A nanobody against a bacterial ferredoxin domain

The surface we are looking at is a patch of helices and neighbouring loops on a bacterial (2Fe-2S) ferredoxin domain-containing protein, where leucines and alanines lie among charged side chains. A nanobody of 120 residues covered it, and a script chose mutations to try on the best design so far, which I will call the template. Nothing was measured at the bench; every structure and every effect on binding came from computation.

The target sequence was: MAPPLKAIGAEWQGAVLVCGKCTKKVGGGFGKKARTPLAKLLRKLLGLKKGRKAPLGIVETRCLGLCPKNAVAMIDARRPDQWLVVPKGADVAELAARIARVP

The starting nanobody was: QVQLQESGGGLVQPGGSLRLSCAASGSVSAVYFAGWYRQAPGKQREQVATINLAGFTDYADSVKGRFTISRDNAKNTVYLQMNSLKPEDTAVYYCNADSITRYYDEYNSWGQGTQVTVSS

Co-folded model of the target and the binder:
């Protein structure tokens, strides 16, 4: 007998997937000293905490199968047909504002 | 650097409304956290309302249901709509913002303040 699936409530209205392998390859890649991971900087700028009570999930994933040089692949799961390649040193504040605008 | 300019204060009768604006200028890519604070004579400054980049807000209990904080990210401007004003709301209102440049320089900035006076 397999146990039944249990549903647990969450407040996520979407998810952003950030390649963890890309992040390691660029040594973080963002912030003033280029050592801040993209996921961490996005959470800061969007005012998000980890966990199911956040309004948006930011998840660092294993390799997404796209390994750009000097950049981090990410997906806004609300638009899963458009992957983003975020170069080291990109204007992450502008990216965060773009993410905040998507319903 | 980043400068904040408040506007919209003034004299209003009880029950009236005012809309404060706080515009960020200078080398700013985003204001990612901002708030309104107020200080009446002889009192400590208190938090009135805050808003983050994603639009989530927090309000002091004394203003809930009467005040609304909002933002226009394209203009790097934060607003405070103040309805049903009371004499107790009389204070200098200050905007505070955390901002970041495209080069990741971060600033916490205060405006110079705008006077709100609610008198019968």
């Amino acid at each position: 007998m397999a146990p039944p699936l249990k549903a647990i409530g969450a407040e996520w209205q979407g998810a952003v997937l950030v390649c963890g392998k890309c992040t390691k390859k660029v040594g973080g890649g963002f912030g003033k000293k280029a050592r801040t991971p993209l996921a961490k900087l996005l959470r800061k700028l969007l005012g998000l905490k980890k966990g199911r009570k956040a309004p948006l999930g930011i998840v660092e994933t294993r390799c997404l199968g796209l390994c750009p040089k000097n950049a981090v692949a990410m997906i806004d799961a609300r638009r899963p047909d458009q992957w983003l390649v975020v170069p080291k040193g990109a204007d992450v504040a502008e990216l965060a504002a773009r993410i905040a605008r998507v319903p | 650097q980043v400068q904040l300019q408040e506007s919209g204060g003034g004299l209003v009768q009880p029950g009236g409304s005012l809309r404060l604006s706080c515009a960020a200028s200078g080398s700013v890519s985003a204001v990612y956290f901002a708030g309104w604070y107020r200080q009446a004579p002889g009192k400590q400054r208190e938090q009135v309302a805050t808003i983050n980049l994603a639009g989530f807000t927090d309000y002091a209990d004394s203003v809930k249901g009467r005040f609304t904080i909002s933002r226009d990210n394209a203009k790097n401007t934060v607003y405070l709509q103040m309805n049903s004003l009371k004499p107790e709301d009389t204070a200098v209102y200050y905007c505070n913002a955390d901002s970041i440049t495209r080069y990741y320089d971060e600033y916490n900035s205060w405006g110079q303040g705008t006077q709100v006076t609610v008198s019968s």

Residues are numbered sequentially along each chain, not by an antibody scheme, and all mutations are in the binder.

We began with N52F, L53I and E106D together. In the binder's CDR2, Asn52 grazed the target's Leu46 and Gly47, and Leu53 lay against Leu45, Leu46 and Ala96. In CDR3, Glu106 formed a salt bridge with the target's Lys44. Built from the template, this mutant was predicted to be by far the weaker binder. It could not be placed reliably on the target, and the blame could not be divided among the mutations.

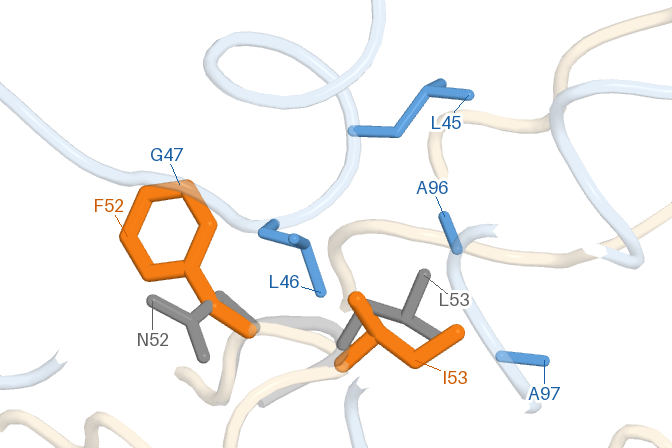
L53I and N52F, laid onto the earlier pose near the target's Leu45, Leu46 and Gly47, with old side chains gray, new ones orange and target residues blue. Dashes in these pictures mark polar contacts in a single prediction; the text goes by what most predictions agree on, which may be fewer bonds.

Next came L53I alone, at that same hydrophobic contact. Engineered into the template, it greatly loosened predicted binding, and no dependable pose emerged. Isoleucine is as greasy as leucine but branches nearer the backbone, so I infer that shape mattered here.

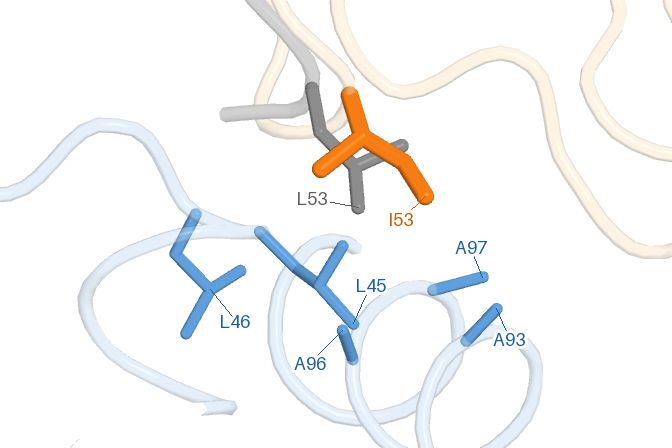
L53I beside the target's Leu45, Leu46 and Ala96.

S29N changed a CDR1 serine that hydrogen-bonded to the target's Asp91. Introducing it lowered predicted binding sharply, leaving the complex uncertain. Asparagine can donate hydrogen bonds too, but its longer side chain may not have suited the spacing.

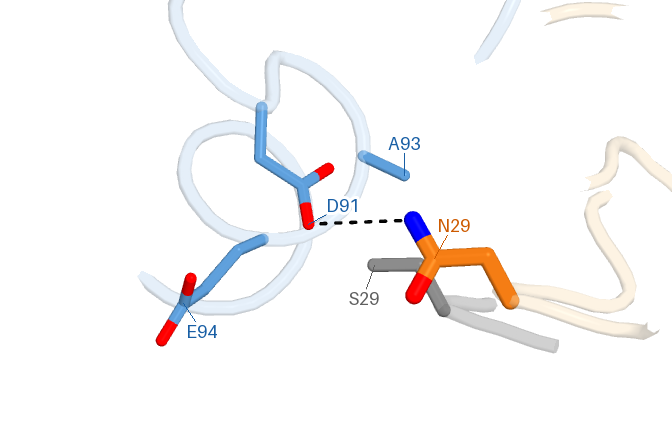
S29N near the target's Asp91, Ala93 and Glu94.

S29Y, Y32H and F56A altered that serine again, along with CDR1's Tyr32, which rested on the target's Lys44 and Leu45, and CDR2's Phe56, which rested on Pro55. With these mutations, the binder appeared in the model to bind far less tightly. No trustworthy pose remained to show whether added bulk at 29 or lost surface elsewhere was responsible.

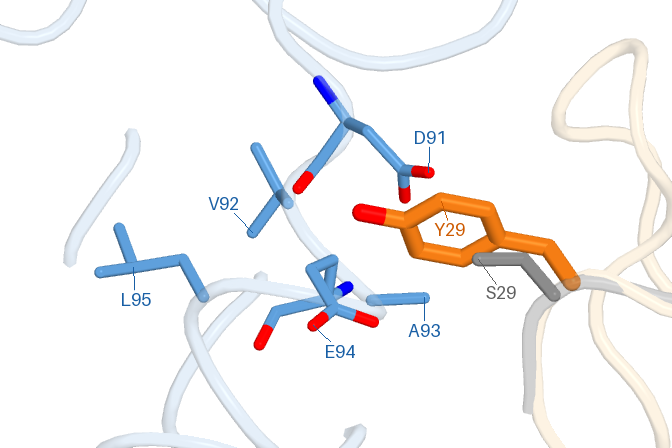
S29Y, laid onto the earlier pose, near the target's Asp91, Ala93 and Glu94.

D98K reversed the charge of a CDR3 residue that had no lasting contact with the target. This mutant was predicted to be the stronger binder, and it became the template. Lys98 made no lasting contact either, so the interface did not explain the gain; an effect on the loop's conformation is one possibility.

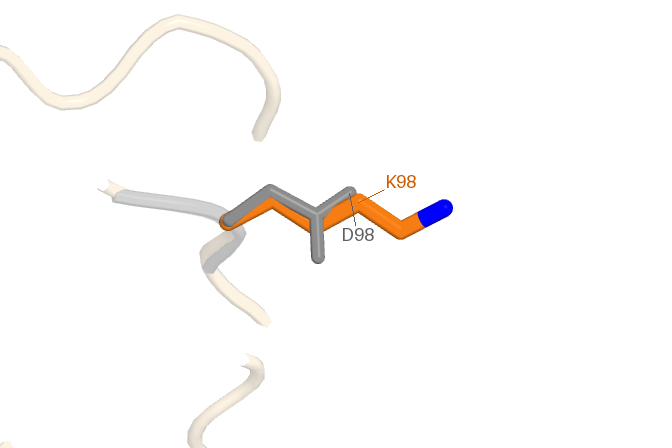
D98K, with no target residue close enough to be drawn.

I100L replaced a CDR3 isoleucine that leaned on the target's Leu45. Engineered into the template, now carrying Lys98, it loosened computed binding severely. The binder no longer had a well-defined position. Since only the branching changed, hydrophobicity alone was apparently not enough.

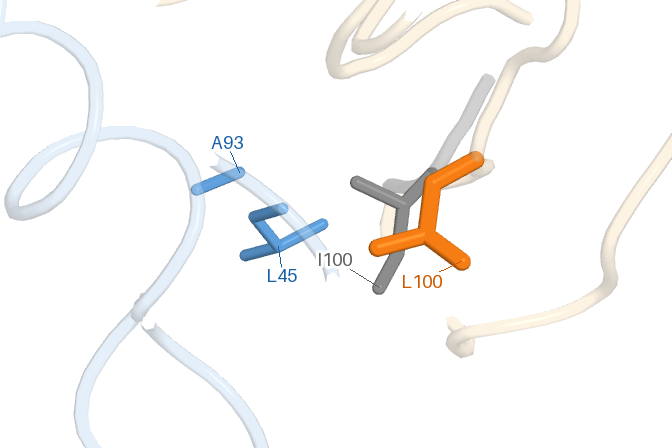
I100L beside the target's Leu45 and Ala93.

Y32W, F56R and Y104D replaced the rings on the target's Lys44, Leu45 and Pro55, and also CDR3's Tyr104. That tyrosine nestled among the target's Gly31, Lys32, Leu41, Gly89 and Val92 and hydrogen-bonded to the backbone of Gly89 and Ala90. Introducing the set lowered predicted binding drastically, with no credible pose. Putting charges against nonpolar surface could have been costly, though no mutation was isolated.

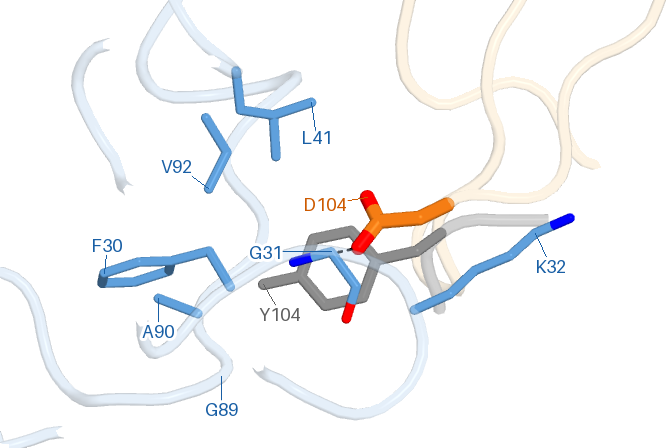
Y104D among the target's Gly31, Lys32, Leu41, Ala90 and Val92.

N52Y, F56S and Y104Q revisited Phe56 and Tyr104, together with Asn52, which in this template touched the target's Gly47 and hydrogen-bonded to the Leu46 backbone. With them, the binder appeared to bind less tightly in the prediction. Tyr52 lay against Leu46 and Gly47 without the hydrogen bond, and Ser56 left Pro55, only brushing Gly47. Gln104 bonded to the Gly31 and Ala90 backbone and touched Val92, but gave up Lys32, Leu41 and Gly89. The binder's Leu53 also lost Leu45, so thinner packing overall was a plausible cause.

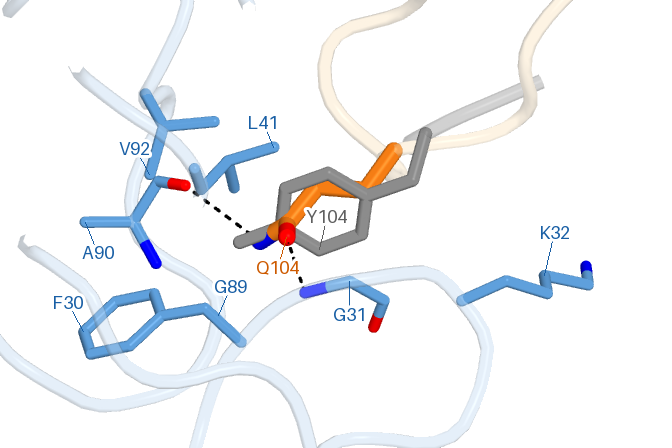
Y104Q among the target's Gly31, Leu41, Ala90 and Val92.

Y32I, on its own, removed the ring lying over the target's Lys44 and Leu45. The resulting mutant was computed to be much the weaker binder, and its placement was unresolved. A short, branched side chain probably could not cover both residues as a flat ring did.

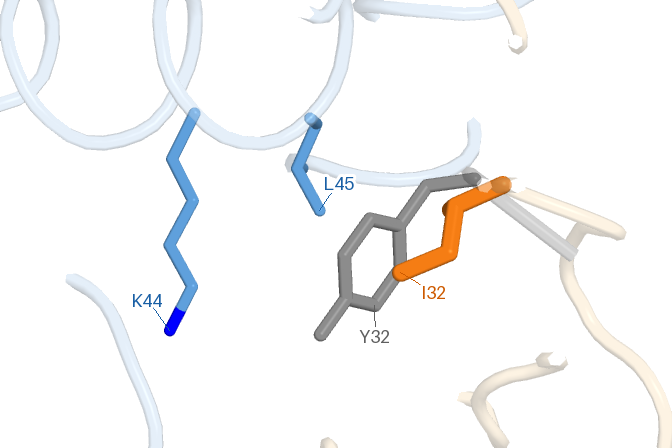
Y32I beside the target's Lys44 and Leu45.

Y32H put a smaller ring over those same residues. Engineered into the template, it loosened predicted binding, though less than isoleucine had. His32 kept Leu45 but lost Lys44, and the binder's Tyr104 lost its hydrogen bond and packing with Gly89. I read this as a ring preserving part of the contact, with tyrosine's reach needed for the rest.

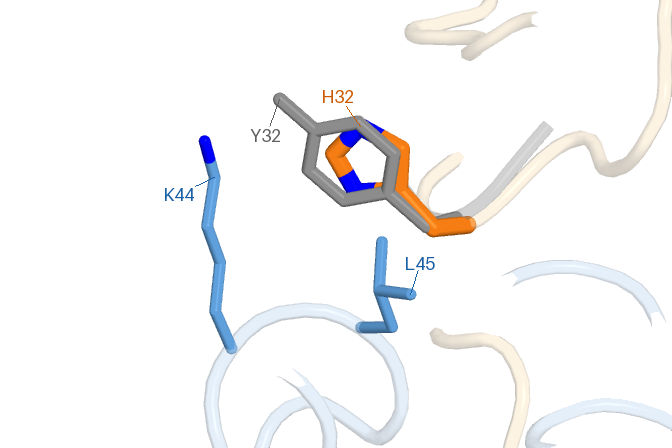
Y32H beside the target's Lys44 and Leu45.

E106R reversed the charge on the glutamate paired with the target's Lys44. Introducing it lowered modelled binding steeply, and no convincing complex formed. The likely reason was loss of the salt bridge, with one positive charge now facing another.

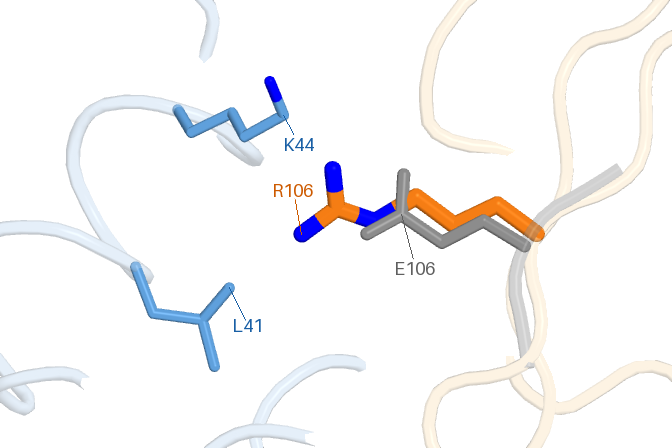
E106R near the target's Leu41 and Lys44.

F56L, I100M and R102K changed Phe56 on the target's Pro55, Ile100 on Leu45, and CDR3's Arg102, which lay against Asp91. With these mutations, the binder appeared in the model to bind far more tightly, and this mutant became the template. Leu56 kept Pro55, Lys102 kept Asp91, and Met100 reached Ala93 as well as Leu45. Elsewhere, the binder's Ser29 gained Ala93 and Leu53 gained Ala100, while the hydrogen bond to the target's Leu46 backbone passed from Asn52 to the backbone of Ala54. Flexible, unbranched methionine may have let the binder settle closer, but no single mutation could be credited.

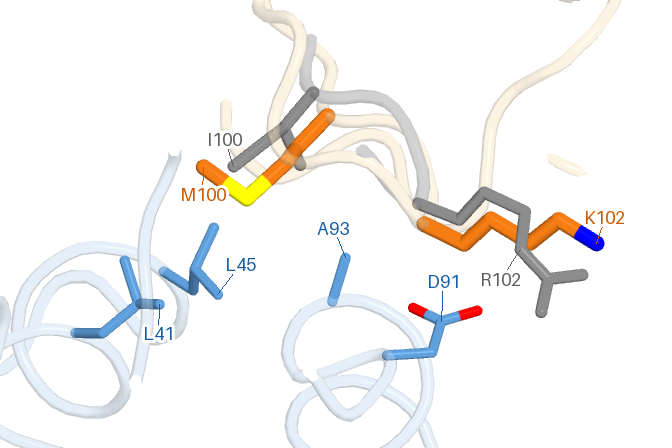
I100M and R102K near the target's Leu45, Asp91 and Ala93.

N52T, T101F and Y104Q followed. The binder's Asn52 now hydrogen-bonded to the target's Gly47 backbone, Thr101 in CDR3 just skimmed Ala93, and Tyr104 had added Phe30 to its neighbours. Built from the new template, this mutant was predicted to be the weaker binder by a wide margin. Without a reliable pose, lost tyrosine packing and crowding by Phe101 remained only guesses.

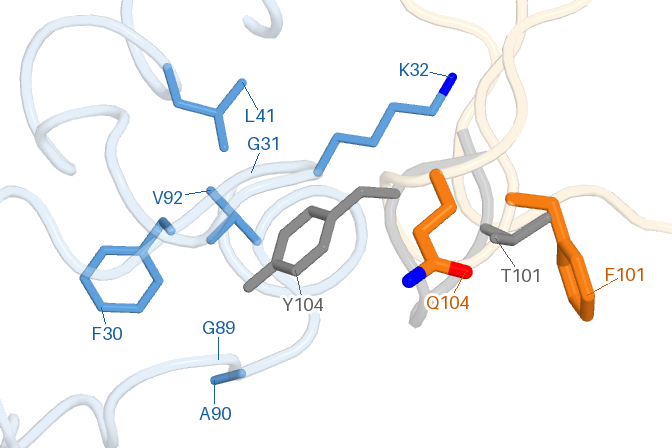
Y104Q and T101F, with the target's Phe30, Gly31, Leu41 and Val92.

S29G, Y103F and Y104K changed the serine on the target's Asp91 and Ala93, a CDR3 tyrosine that grazed Lys32, and Tyr104 in its pocket. Engineered into the template, they loosened predicted binding greatly. Neither Gly29 nor Phe103 held a steady contact. Lys104 retained Gly31, Lys32 and the Gly89 hydrogen bond but lost Phe30, Leu41, Ala90 and Val92. Losses at both 29 and 104 could have contributed.

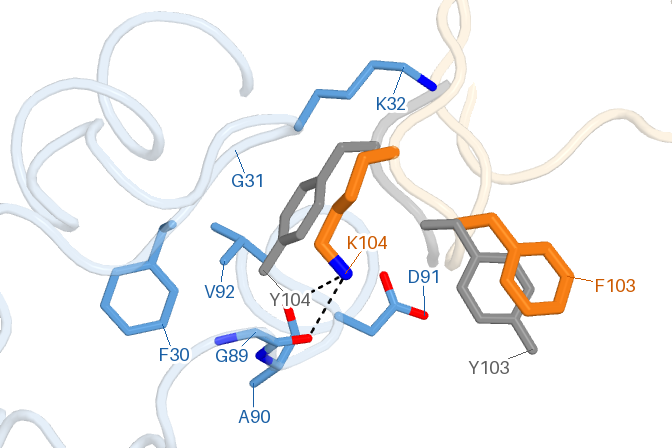
Y104K and Y103F near the target's Gly31, Lys32 and Gly89.

E106V put a small nonpolar side chain in place of the glutamate bridging to the target's Lys44. Introducing it lowered computed binding heavily and left the pose in doubt. Valine brings no repelling charge, which suggested that losing the glutamate was damaging in itself.

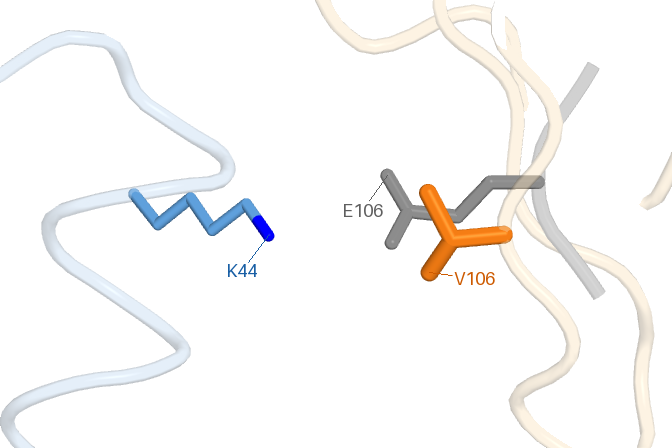
E106V beside the target's Lys44.

N52H, Y103F and Y104K changed the asparagine bonded to the target's Gly47, the tyrosine grazing Lys32, and the pocket tyrosine. With them, the binder appeared in the prediction to bind much less tightly. His52 touched Gly47 without the hydrogen bond, Phe103 still grazed Lys32, and the binder's Lys102 lost Asp91. Lys104 again missed Phe30, Leu41, Ala90 and Val92. A slender, charged chain probably filled this pocket poorly, although it was never tested alone.

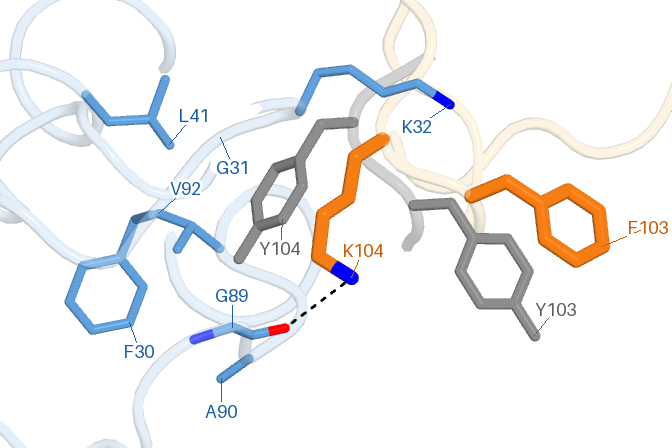
Y104K and Y103F, with the target's Gly31, Lys32, Leu41 and Val92.

The best design overall therefore carried D98K, F56L, I100M and R102K. It had a confidently modelled interface and was predicted to bind far better than the starting nanobody.

Its sequence was: QVQLQESGGGLVQPGGSLRLSCAASGSVSAVYFAGWYRQAPGKQREQVATINLAGLTDYADSVKGRFTISRDNAKNTVYLQMNSLKPEDTAVYYCNAKSMTKYYDEYNSWGQGTQVTVSS

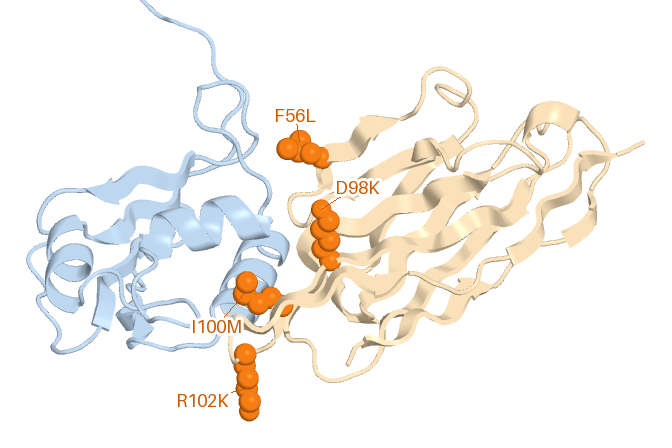
The whole final complex, with the target pale blue, the binder pale orange and the side chains that differ from the start as orange spheres.

So what did this target want from a binder? The predictions favored closely fitted hydrophobic side chains over its Leu45, Leu46 and nearby alanines: leucine at binder position 53 and tyrosine at 32, which also covered Lys44. Methionine at 100, leucine at 56 on Pro55 and lysine at 102 on Asp91 were favored as a group, and lysine at 98 helped without a steady contact.

They also favored a small hydrogen-bond donor, Ser29, facing the target's Asp91, and Glu106 paired with Lys44. The binder's Asp105 bridged to Lys32 but was never varied. Tyr104 joined ring packing to backbone hydrogen bonds, and Asn52 bonded to the target's backbone; every mutant lacking either did worse, though always alongside other mutations. What the predictions argued against was isoleucine at 53, leucine at 100, asparagine at 29, a smaller side chain at 32, and giving up the negative charge at 106.